The starting design was a 68-residue minibinder directed at an Hpt domain-containing protein from Palleronia.

Target sequence: MTGESDLLNLETVALLQREFAPAVLAELVDLFAVEAAPILAQIDSGHDPSAADFHSLRGAALALGLTGVAAAAQSCEERIAAGRPAQMGRLRGLIDRSVAALCDRIGADQTRKSASVSSSVMSR

Starting design: MSRRERVRRLVEALVRQRPEAAEEGERMLRRFGGGELTPEEEAAIRREIAASPHPVAWDALFSFWKSQ

The two are predicted to dock like this:
């Protein structure tokens, strides 16, 4: 892994954070998790998702700036369309790390905004 | 709850968060519609999103709306 820029399009994420309050953006990430859940279940069961499933995952990932996930989903889609195994070993890790990275950024934004309102919270 | 209902709620939350976007948000909800989109309708919506002041947010919301 070469770093966060390989996981996230930070310009896209920053724009999303400007447009959505942290709680609202967290709901959008949850919607992505719902889109990804069937694919992850198939990975855990040793089954390949369809090319259409990977296509949908790529679109959802691009929309949230999840660059690494989108690239991996495209690769999986192309392999399945060619009659080859998807090679999903890296996809699950990319999804988990990318969602965690995005959630961390949302949490930091939420904490910063809450701290500016709640000046009396001194012990943590 | 359906994906489109979740997206609709997120658009409404965005509008509440950003009252200056209220007219644009109401227009986008109507443009997303309740039915299937033809390729021509999708292209028109994508052009409106690209021309809007907040293309990244609307592109994300529309992408989840369309994926159903």
């Amino acid at each position: 892994m070469t770093g966060e820029s390989d996981l996230l399009n930070l310009e896209t994420v920053a724009l999303l954070q400007r447009e959505f309050a942290p709680a609202v953006l967290a709901e959008l990430v949850d919607l992505f998790a719902v889109e990804a859940a069937p694919i992850l279940a198939q990975i855990d069961s040793g089954h390949d998702p369809s090319a259409a499933d990977f296509h949908s995952l790529r679109g959802a990932a691009l929309a949230l700036g999840l660059t690494g996930v989108a690239a991996a989903a495209q690769s999986c889609e192309e392999r399945i369309a060619a009659g080859r195994p998807a090679q999903m070993g890296r996809l699950r890790g990319l999804i988990d790390r990318s969602v965690a990275a995005l959630c961390d950024r949302i949490g930091a934004d939420q904490t910063r905004k809450s701290a500016s309102v709640s000046s009396s919270v001194m012990s943590r | 709850m359906s994906r489109r209902e979740r997206v609709r709620r997120l658009v409404e939350a965005l509008v509440r968060q950003r009252p200056e976007a209220a007219e644009e948000g109401e227009r986008m909800l109507r443009r997303f519609g309740g039915g299937e989109l033809t390729p021509e309708e999708e292209a028109a919506i994508r052009r409106e999103i690209a021309a809007s002041p907040h293309p990244v947010a609307w592109d994300a919301l529309f992408s989840f709306w369309k994926s159903q």

The binder rested on a mostly helical face of the target through its first and fourth helices. On helix 1, Arg3 and Arg6 paired with acidic target residues, while Leu10, Ala13, Leu14 and Gln17 lay along the target's stretch from Glu19 to Leu28. Helix 4 contributed Val56, against the target's Leu15 and Leu16, along with Ala57, Leu61 and Phe64. All structures and binding effects described here were model predictions, and experiments might show otherwise.

## Mutant 1: A13E

The binder's Ala13, on helix 1, lay against the target's Val24. With A13E, the design was expected to bind about as well as before, so the baseline stayed. Glutamate still met Val24, presumably through its nonpolar stem, although the binder's Gln17 stopped packing against the target's Ala21.

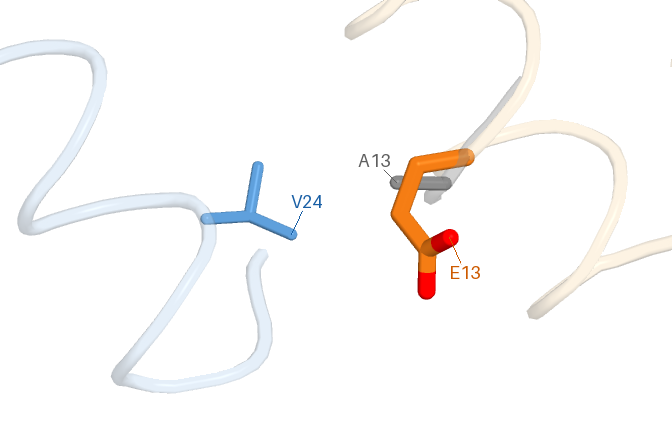
The A13E swap beside the target's Val24, with the old side chain in gray, the new one in orange and target residues in blue. Here and below, any dashes link polar atoms that lie close in one sampled model; some don't hold up in repeat predictions, and the text doesn't count them.

## Mutant 2: A60F

A60F enlarged a helix 4 alanine that only grazed the target's Leu16, Leu28 and Ala63. The mutant was expected to be a far weaker binder, and no reliable binding arrangement emerged. The gap between these surfaces probably had room for a methyl group but not a ring.

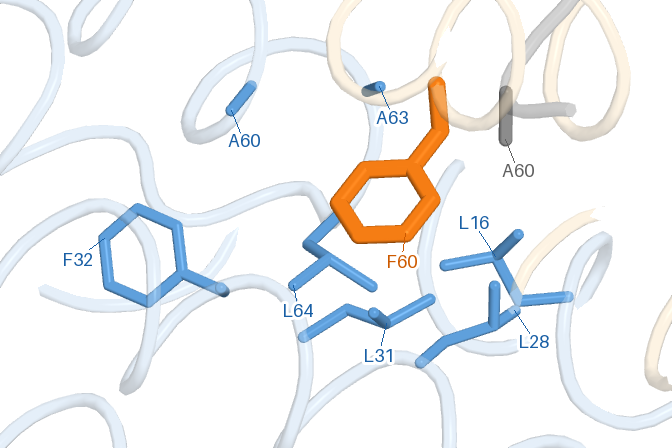
A60F among target residues including Leu16, Leu28 and Ala63.

## Mutant 3: A13K, L61Q and F64S

These swaps replaced the binder's Ala13, next to the target's Val24; Leu61, against its Phe20; and Phe64, nestled among its Leu28, Leu31, Phe32, Ala60 and Leu64. A much weaker binder was expected, with its placement uncertain. Putting polar groups against nonpolar surfaces was a plausible cause, though no single swap could be blamed.

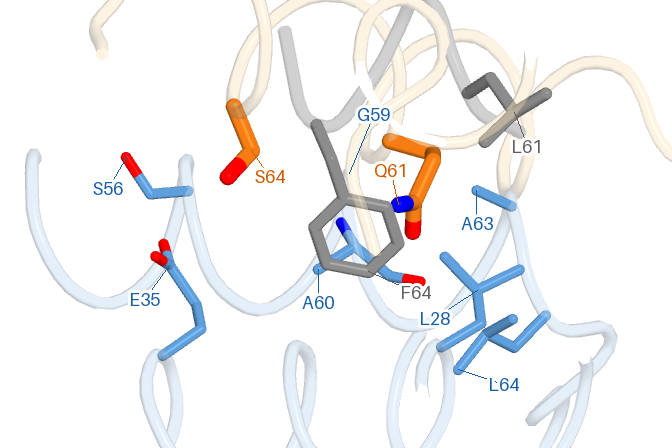
F64S and L61Q, overlaid on the baseline's pose, with target residues including Leu28, Ala60 and Leu64.

## Mutant 4: A60P, L61M and S63Y

On helix 4, Ala60 skimmed the target's Leu16, Leu28 and Ala63, Leu61 met its Phe20, and Ser63 just reached its Ala63. Changing all three gave what was expected to be a far weaker binder, which could not be positioned with confidence. Proline may have disrupted the helix, but its effect could not be separated from the others.

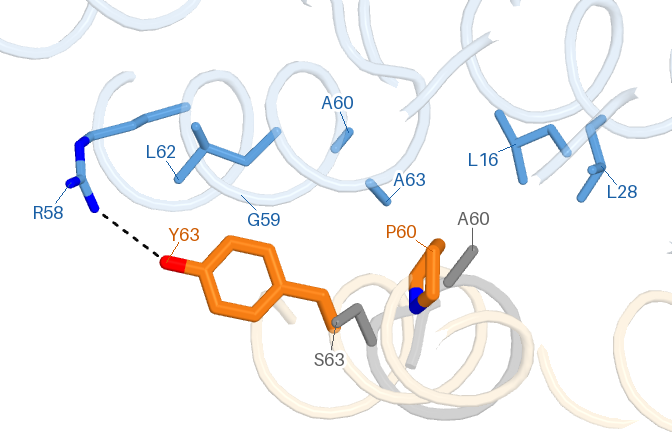
S63Y and A60P near the target's Leu16, Leu28, Gly59 and Ala63.

## Mutant 5: V56I, L61Y and S63T

The binder's Val56 rested on the target's Leu15 and Leu16, Leu61 on its Phe20, and Ser63 lightly on its Ala63. This mutant was expected to be a much weaker binder and lacked a dependable bound structure. Each swap added bulk, so together they may have crowded the face of helix 4.

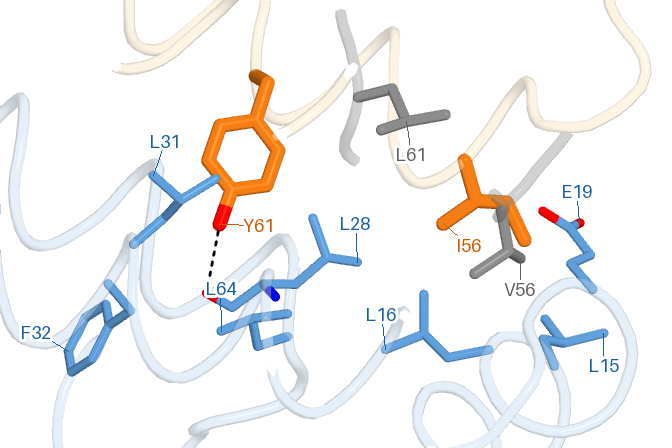
V56I and L61Y with target residues including Leu15, Leu16 and Glu19.

## Mutant 6: A13S, H54S and F64H

These swaps altered Ala13, beside the target's Val24; the loop residue His54, against its Glu19; and Phe64, in the patch around its Phe32. The result was expected to be a far weaker binder, and its docking was unresolved. Histidine kept a ring but made it smaller and polar, one possible liability among the three.

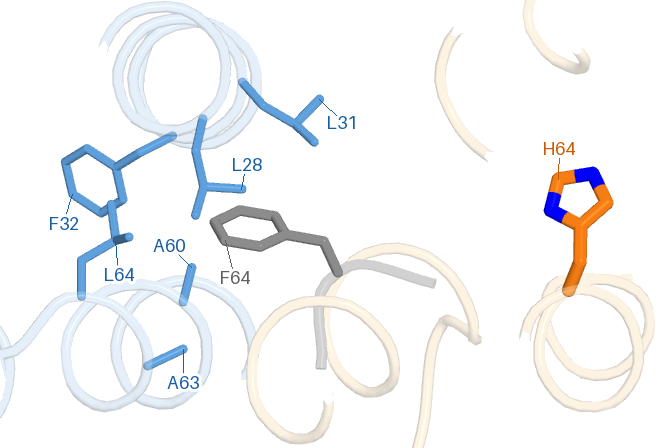
F64H, superimposed on the baseline's pose, with target residues including Leu28, Leu31 and Phe32.

## Mutant 7: L10R, L61I and F64L

The binder's Leu10 lay on the target's Glu27 and Leu28, while Leu61 met its Phe20 and Phe64 its nonpolar patch. With all three swapped, a much weaker binder was expected, and no convincing complex formed in the model. Charge at position 10 or altered shapes on helix 4 could each have spoiled the packing.

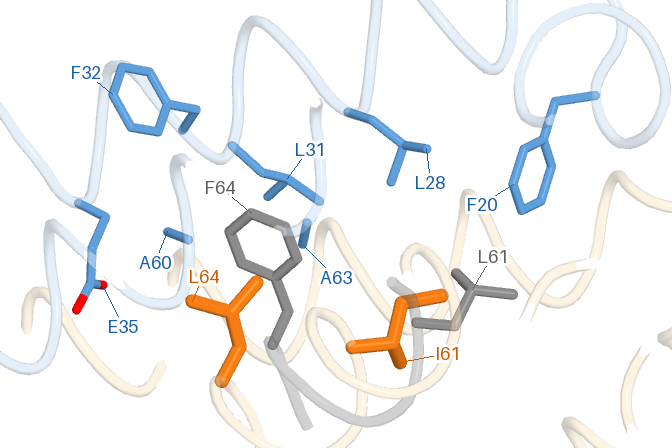
F64L and L61I with target residues including Phe20, Leu28 and Phe32.

## Mutant 8: R6Y, L14I and A60S

The binder's Arg6 formed salt bridges with the target's Glu27 and Asp30 and leaned on its Leu31. Leu14 touched the target's Phe20, and Ala60 sat just off its Leu16, Leu28 and Ala63. The triple mutant was expected to be a far weaker binder, with no settled position. Tyrosine could not replace arginine's charge, although the other swaps may also have contributed.

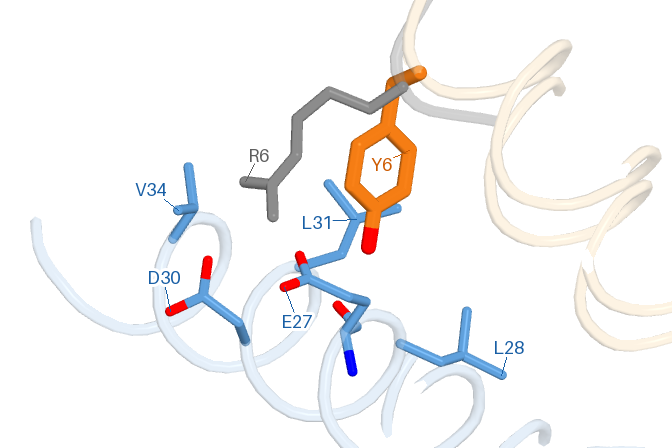
R6Y, placed on the baseline's pose, near the target's Glu27, Asp30 and Leu31.

## Mutant 9: F64G

F64G removed the binder side chain that sat among the target's Leu28, Leu31, Phe32, Ala60 and Leu64. This swap alone was expected to make a much weaker binder, and left the docking in doubt. The ring was probably an anchor, burying nonpolar surface that glycine could not cover.

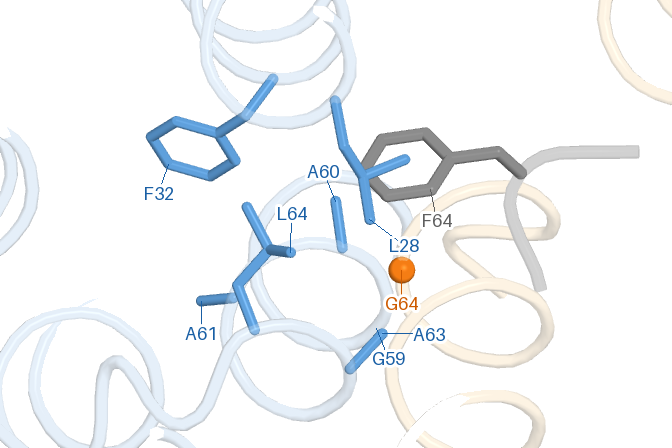
F64G, overlaid on the baseline's pose, with target residues including Leu28, Phe32 and Leu64.

## Mutant 10: S63Q

The binder's Ser63, on helix 4, made only glancing contact with the target's Ala63. S63Q was expected to be a stronger binder and became the baseline. Glutamine lay across the target's Gly59, Ala60 and Ala63. Such small residues leave a shallow surface, which the longer, uncharged side chain apparently covered better.

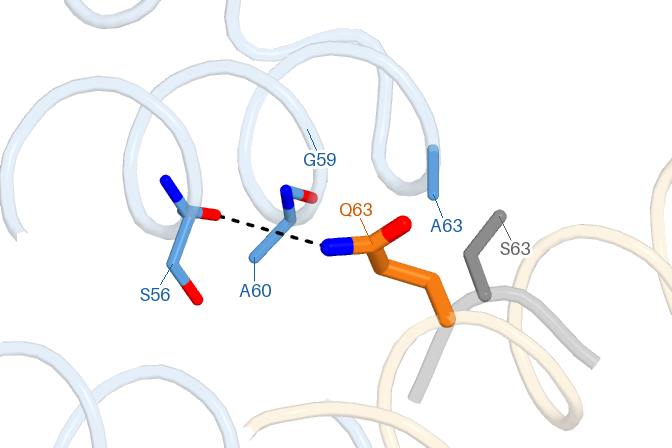
S63Q beside the target's Ser56, Gly59, Ala60 and Ala63.

## Mutant 11: R18F and F64W

The binder's loop residue Arg18 hydrogen-bonded to the backbone of the target's Arg18 and Glu19 and lay against the latter, while Phe64 occupied the nonpolar patch. Swapping both was expected to give a far weaker binder, whose placement was unreliable. Phenylalanine could not make those hydrogen bonds, and tryptophan may have been too large; either could have been responsible.

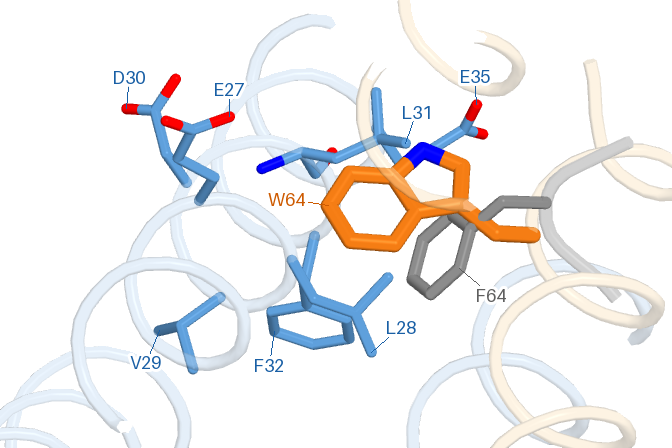
F64W, superimposed on the baseline's pose, with target residues including Leu28, Leu31 and Phe32.

## Mutant 12: R6K, A13G and L14M

In this baseline, Arg6 paired with the target's Asp30 and touched its Leu31, Ala13 met its Val24, and Leu14 its Phe20. The mutant was expected to be a weaker binder. Lysine and methionine kept their predecessors' contacts, but glycine lost steady contact with Val24, and the binder's Arg18 lost its bond to the backbone of the target's Arg18. Glycine may also have loosened helix 1, though it was not tested alone.

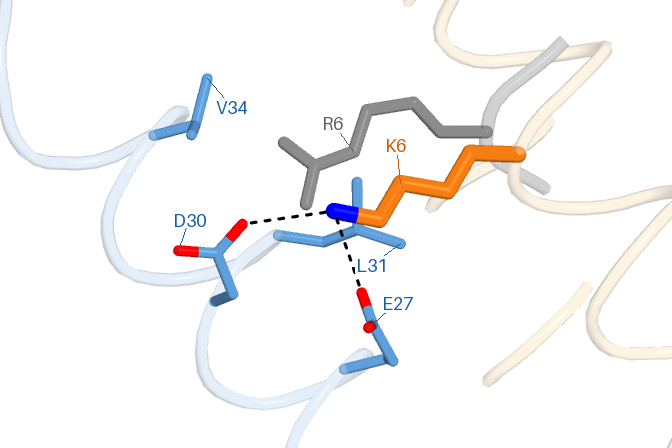
R6K near the target's Glu27, Asp30, Leu31 and Val34.

## Mutant 13: D59N

The binder's Asp59, on helix 4, only brushed the target's Ala63. D59N was expected to be a stronger binder and was carried forward with S63Q. Asparagine touched Ala63 just as lightly, and the binder's Arg3 stopped packing on the target's Glu35, so the contacts did not explain the gain. Shedding a negative charge near an acidic target face may have helped.

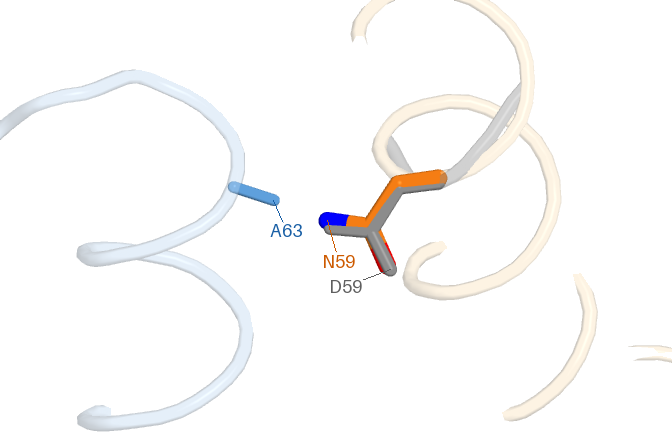
D59N beside the target's Ala63.

## Mutant 14: F64Q

F64Q put an amide in place of the ring lying against the target's Leu28, Leu31, Phe32, Ala60 and Leu64. A far weaker binder was expected, and no trustworthy complex was obtained. Taken with F64G, this suggested that the patch needed a well-fitting nonpolar group, for which length alone was no substitute.

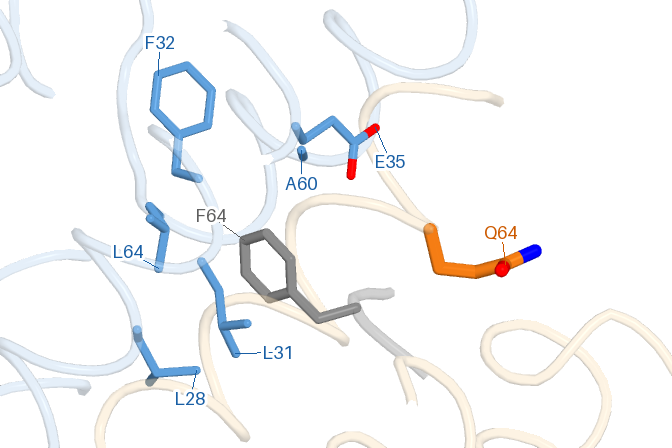
F64Q, placed on the baseline's pose, among target residues including Leu28, Phe32 and Leu64.

## Mutant 15: Q63D

The binder's Gln63 spanned the target's Gly59, Ala60 and Ala63. Q63D was expected to be a much weaker binder. Aspartate reached only Ala63, and the binder's Ser67 lost a hydrogen bond to the target's Glu35; new packing of Ala13 on the target's Val24 and Phe64 on its Glu35 did not compensate. A short, charged side chain seemed poorly suited to this uncharged surface.

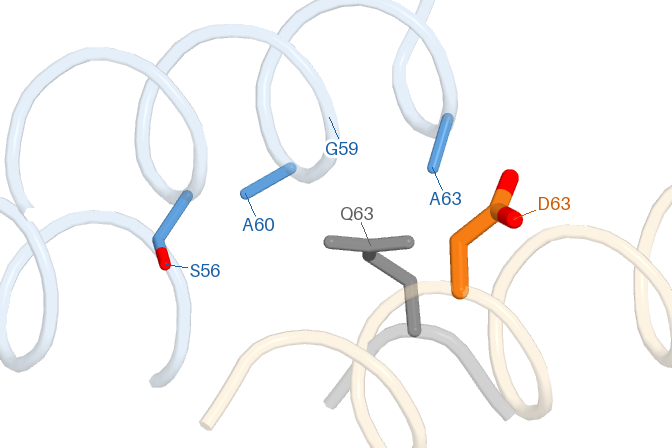
Q63D with the target's Ser56, Gly59, Ala60 and Ala63.

## Mutant 16: L61V

L61V shortened the helix 4 residue that rested on the target's Phe20. The mutant was expected to be a far weaker binder. Valine still touched Phe20, while the binder's Leu10 and Ala60 gained contacts with the target's Val24 and Leu28, respectively. The contacts thus offered little explanation, but valine may have fitted less snugly, and it favors helices less than leucine does.

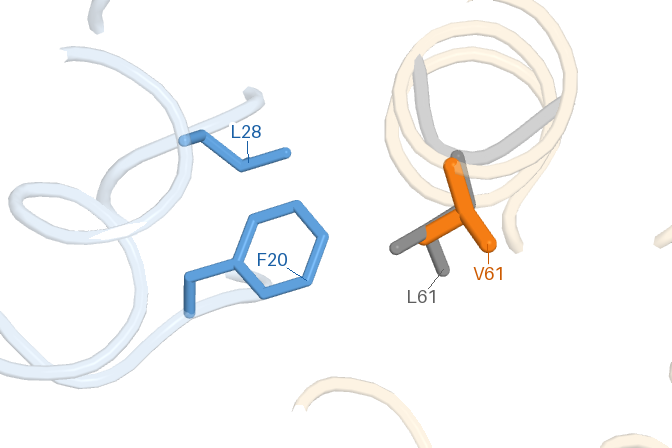
L61V near the target's Phe20 and Leu28.

## Mutant 17: L14Y and Q68P

The binder's Leu14 met the target's Phe20, whereas its terminal Gln68 had no lasting contact. The double mutant was expected to be a stronger binder and became the baseline. Tyrosine packed against both Phe20 and Glu19 of the target and hydrogen-bonded to Glu19. Proline just grazed the target's Ser56, and the binder's Gln17 gave up its packing on Phe20 and its bond to the Ala21 backbone. A ring bearing a hydroxyl plausibly suited the adjacent aromatic and acidic residues, although neither swap was isolated.

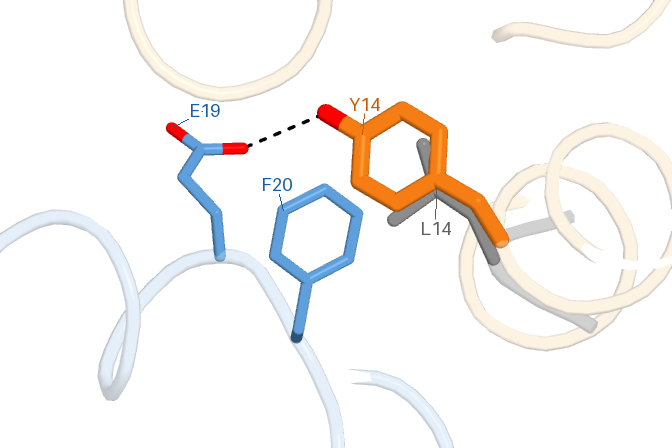
L14Y beside the target's Glu19 and Phe20.

## Mutant 18: R6L and L10K

The binder's Arg6 bridged to the target's Glu27 and Asp30 and touched its Leu31, while Leu10 covered its Val24, Glu27 and Leu28. Swapping both was expected to yield a much weaker binder. Leu6 retained only Leu31. Lys10 formed a salt bridge with Glu27 but left Val24 and Leu28, and the binder's Phe64 also lost Leu28. The new ion pair apparently could not offset the lost bridges and packing.

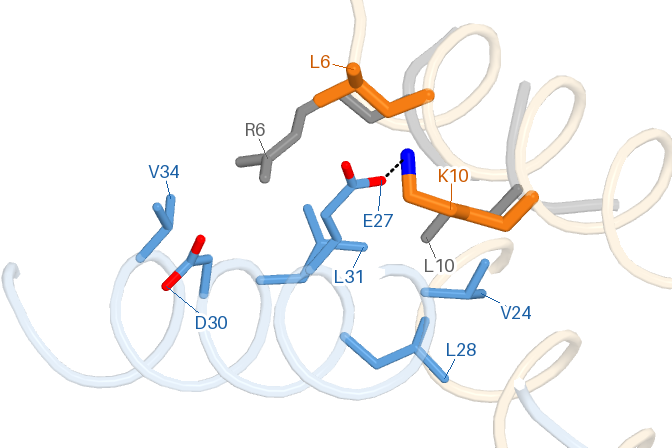
L10K and R6L with target residues including Val24, Glu27, Leu28 and Asp30.

## Mutant 19: A13E, R31L and P55A

In this baseline, Ala13 scarcely reached the target's Val24, and neither Arg31 on helix 2 nor Pro55 on helix 4 made sustained contact. The mutant was expected to be a stronger binder, and all three swaps were kept. Glu13 packed against Val24, while the other two positions still had no steady contact. A13E had been neutral in the starting design, so the gain may have reflected its new context or effects on the binder's own fold.

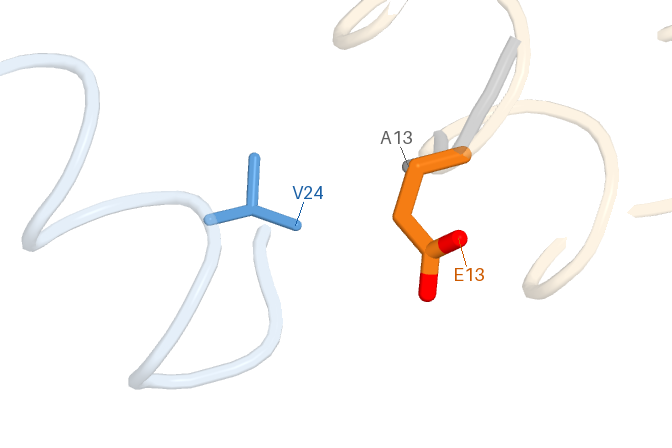
A13E against the target's Val24.

## The resulting design

Mutant 19 was the best design overall, carrying A13E, L14Y, R31L, P55A, D59N, S63Q and Q68P. It was expected to be a far stronger binder than the starting design, and its interface was modelled with confidence.

Final design: MSRRERVRRLVEEYVRQRPEAAEEGERMLRLFGGGELTPEEEAAIRREIAASPHAVAWNALFQFWKSP

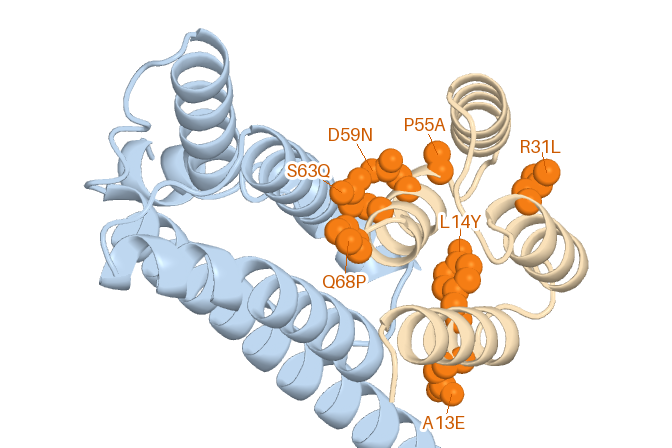
The whole final complex, with the target in pale blue, the binder in pale orange and the side chains that differ from the start as orange spheres.

## What the predictions favored

The predictions favored a closely fitted nonpolar center on helix 4. The binder's Phe64 filled the patch formed by the target's Leu28, Leu31, Phe32, Ala60 and Leu64, and Leu61 met its Phe20. Every mutant that altered either was predicted to bind far more weakly, though only F64G, F64Q and L61V were tested alone. Val56 and Ala57 extended this surface over the target's Leu15, Leu16 and Phe20, and binder position 60 appeared to need a small side chain such as alanine.

Around this center, the favored designs kept Arg6 opposite the target's Glu27 and Asp30, Leu10 over its Leu28, and alanine or glutamate at position 13 against its Val24. The binder's Tyr14, Arg18 and His54 supplied polar partners for the target's Glu19, and Ser67 one for its Glu35. Support for these choices came mainly from combined swaps or modelled contacts. Single swaps more directly favored neutral amides near the target's Ala63: asparagine at binder position 59 and glutamine at 63, which in the final model also hydrogen-bonded to the backbone of the target's Ser56.

The changes to avoid, on these predictions, were removing the ring at binder position 64 or making that side chain polar, shortening Leu61, adding a bulky ring at 60, placing aspartate at 59 or 63, and exchanging the charged and nonpolar roles of positions 6 and 10.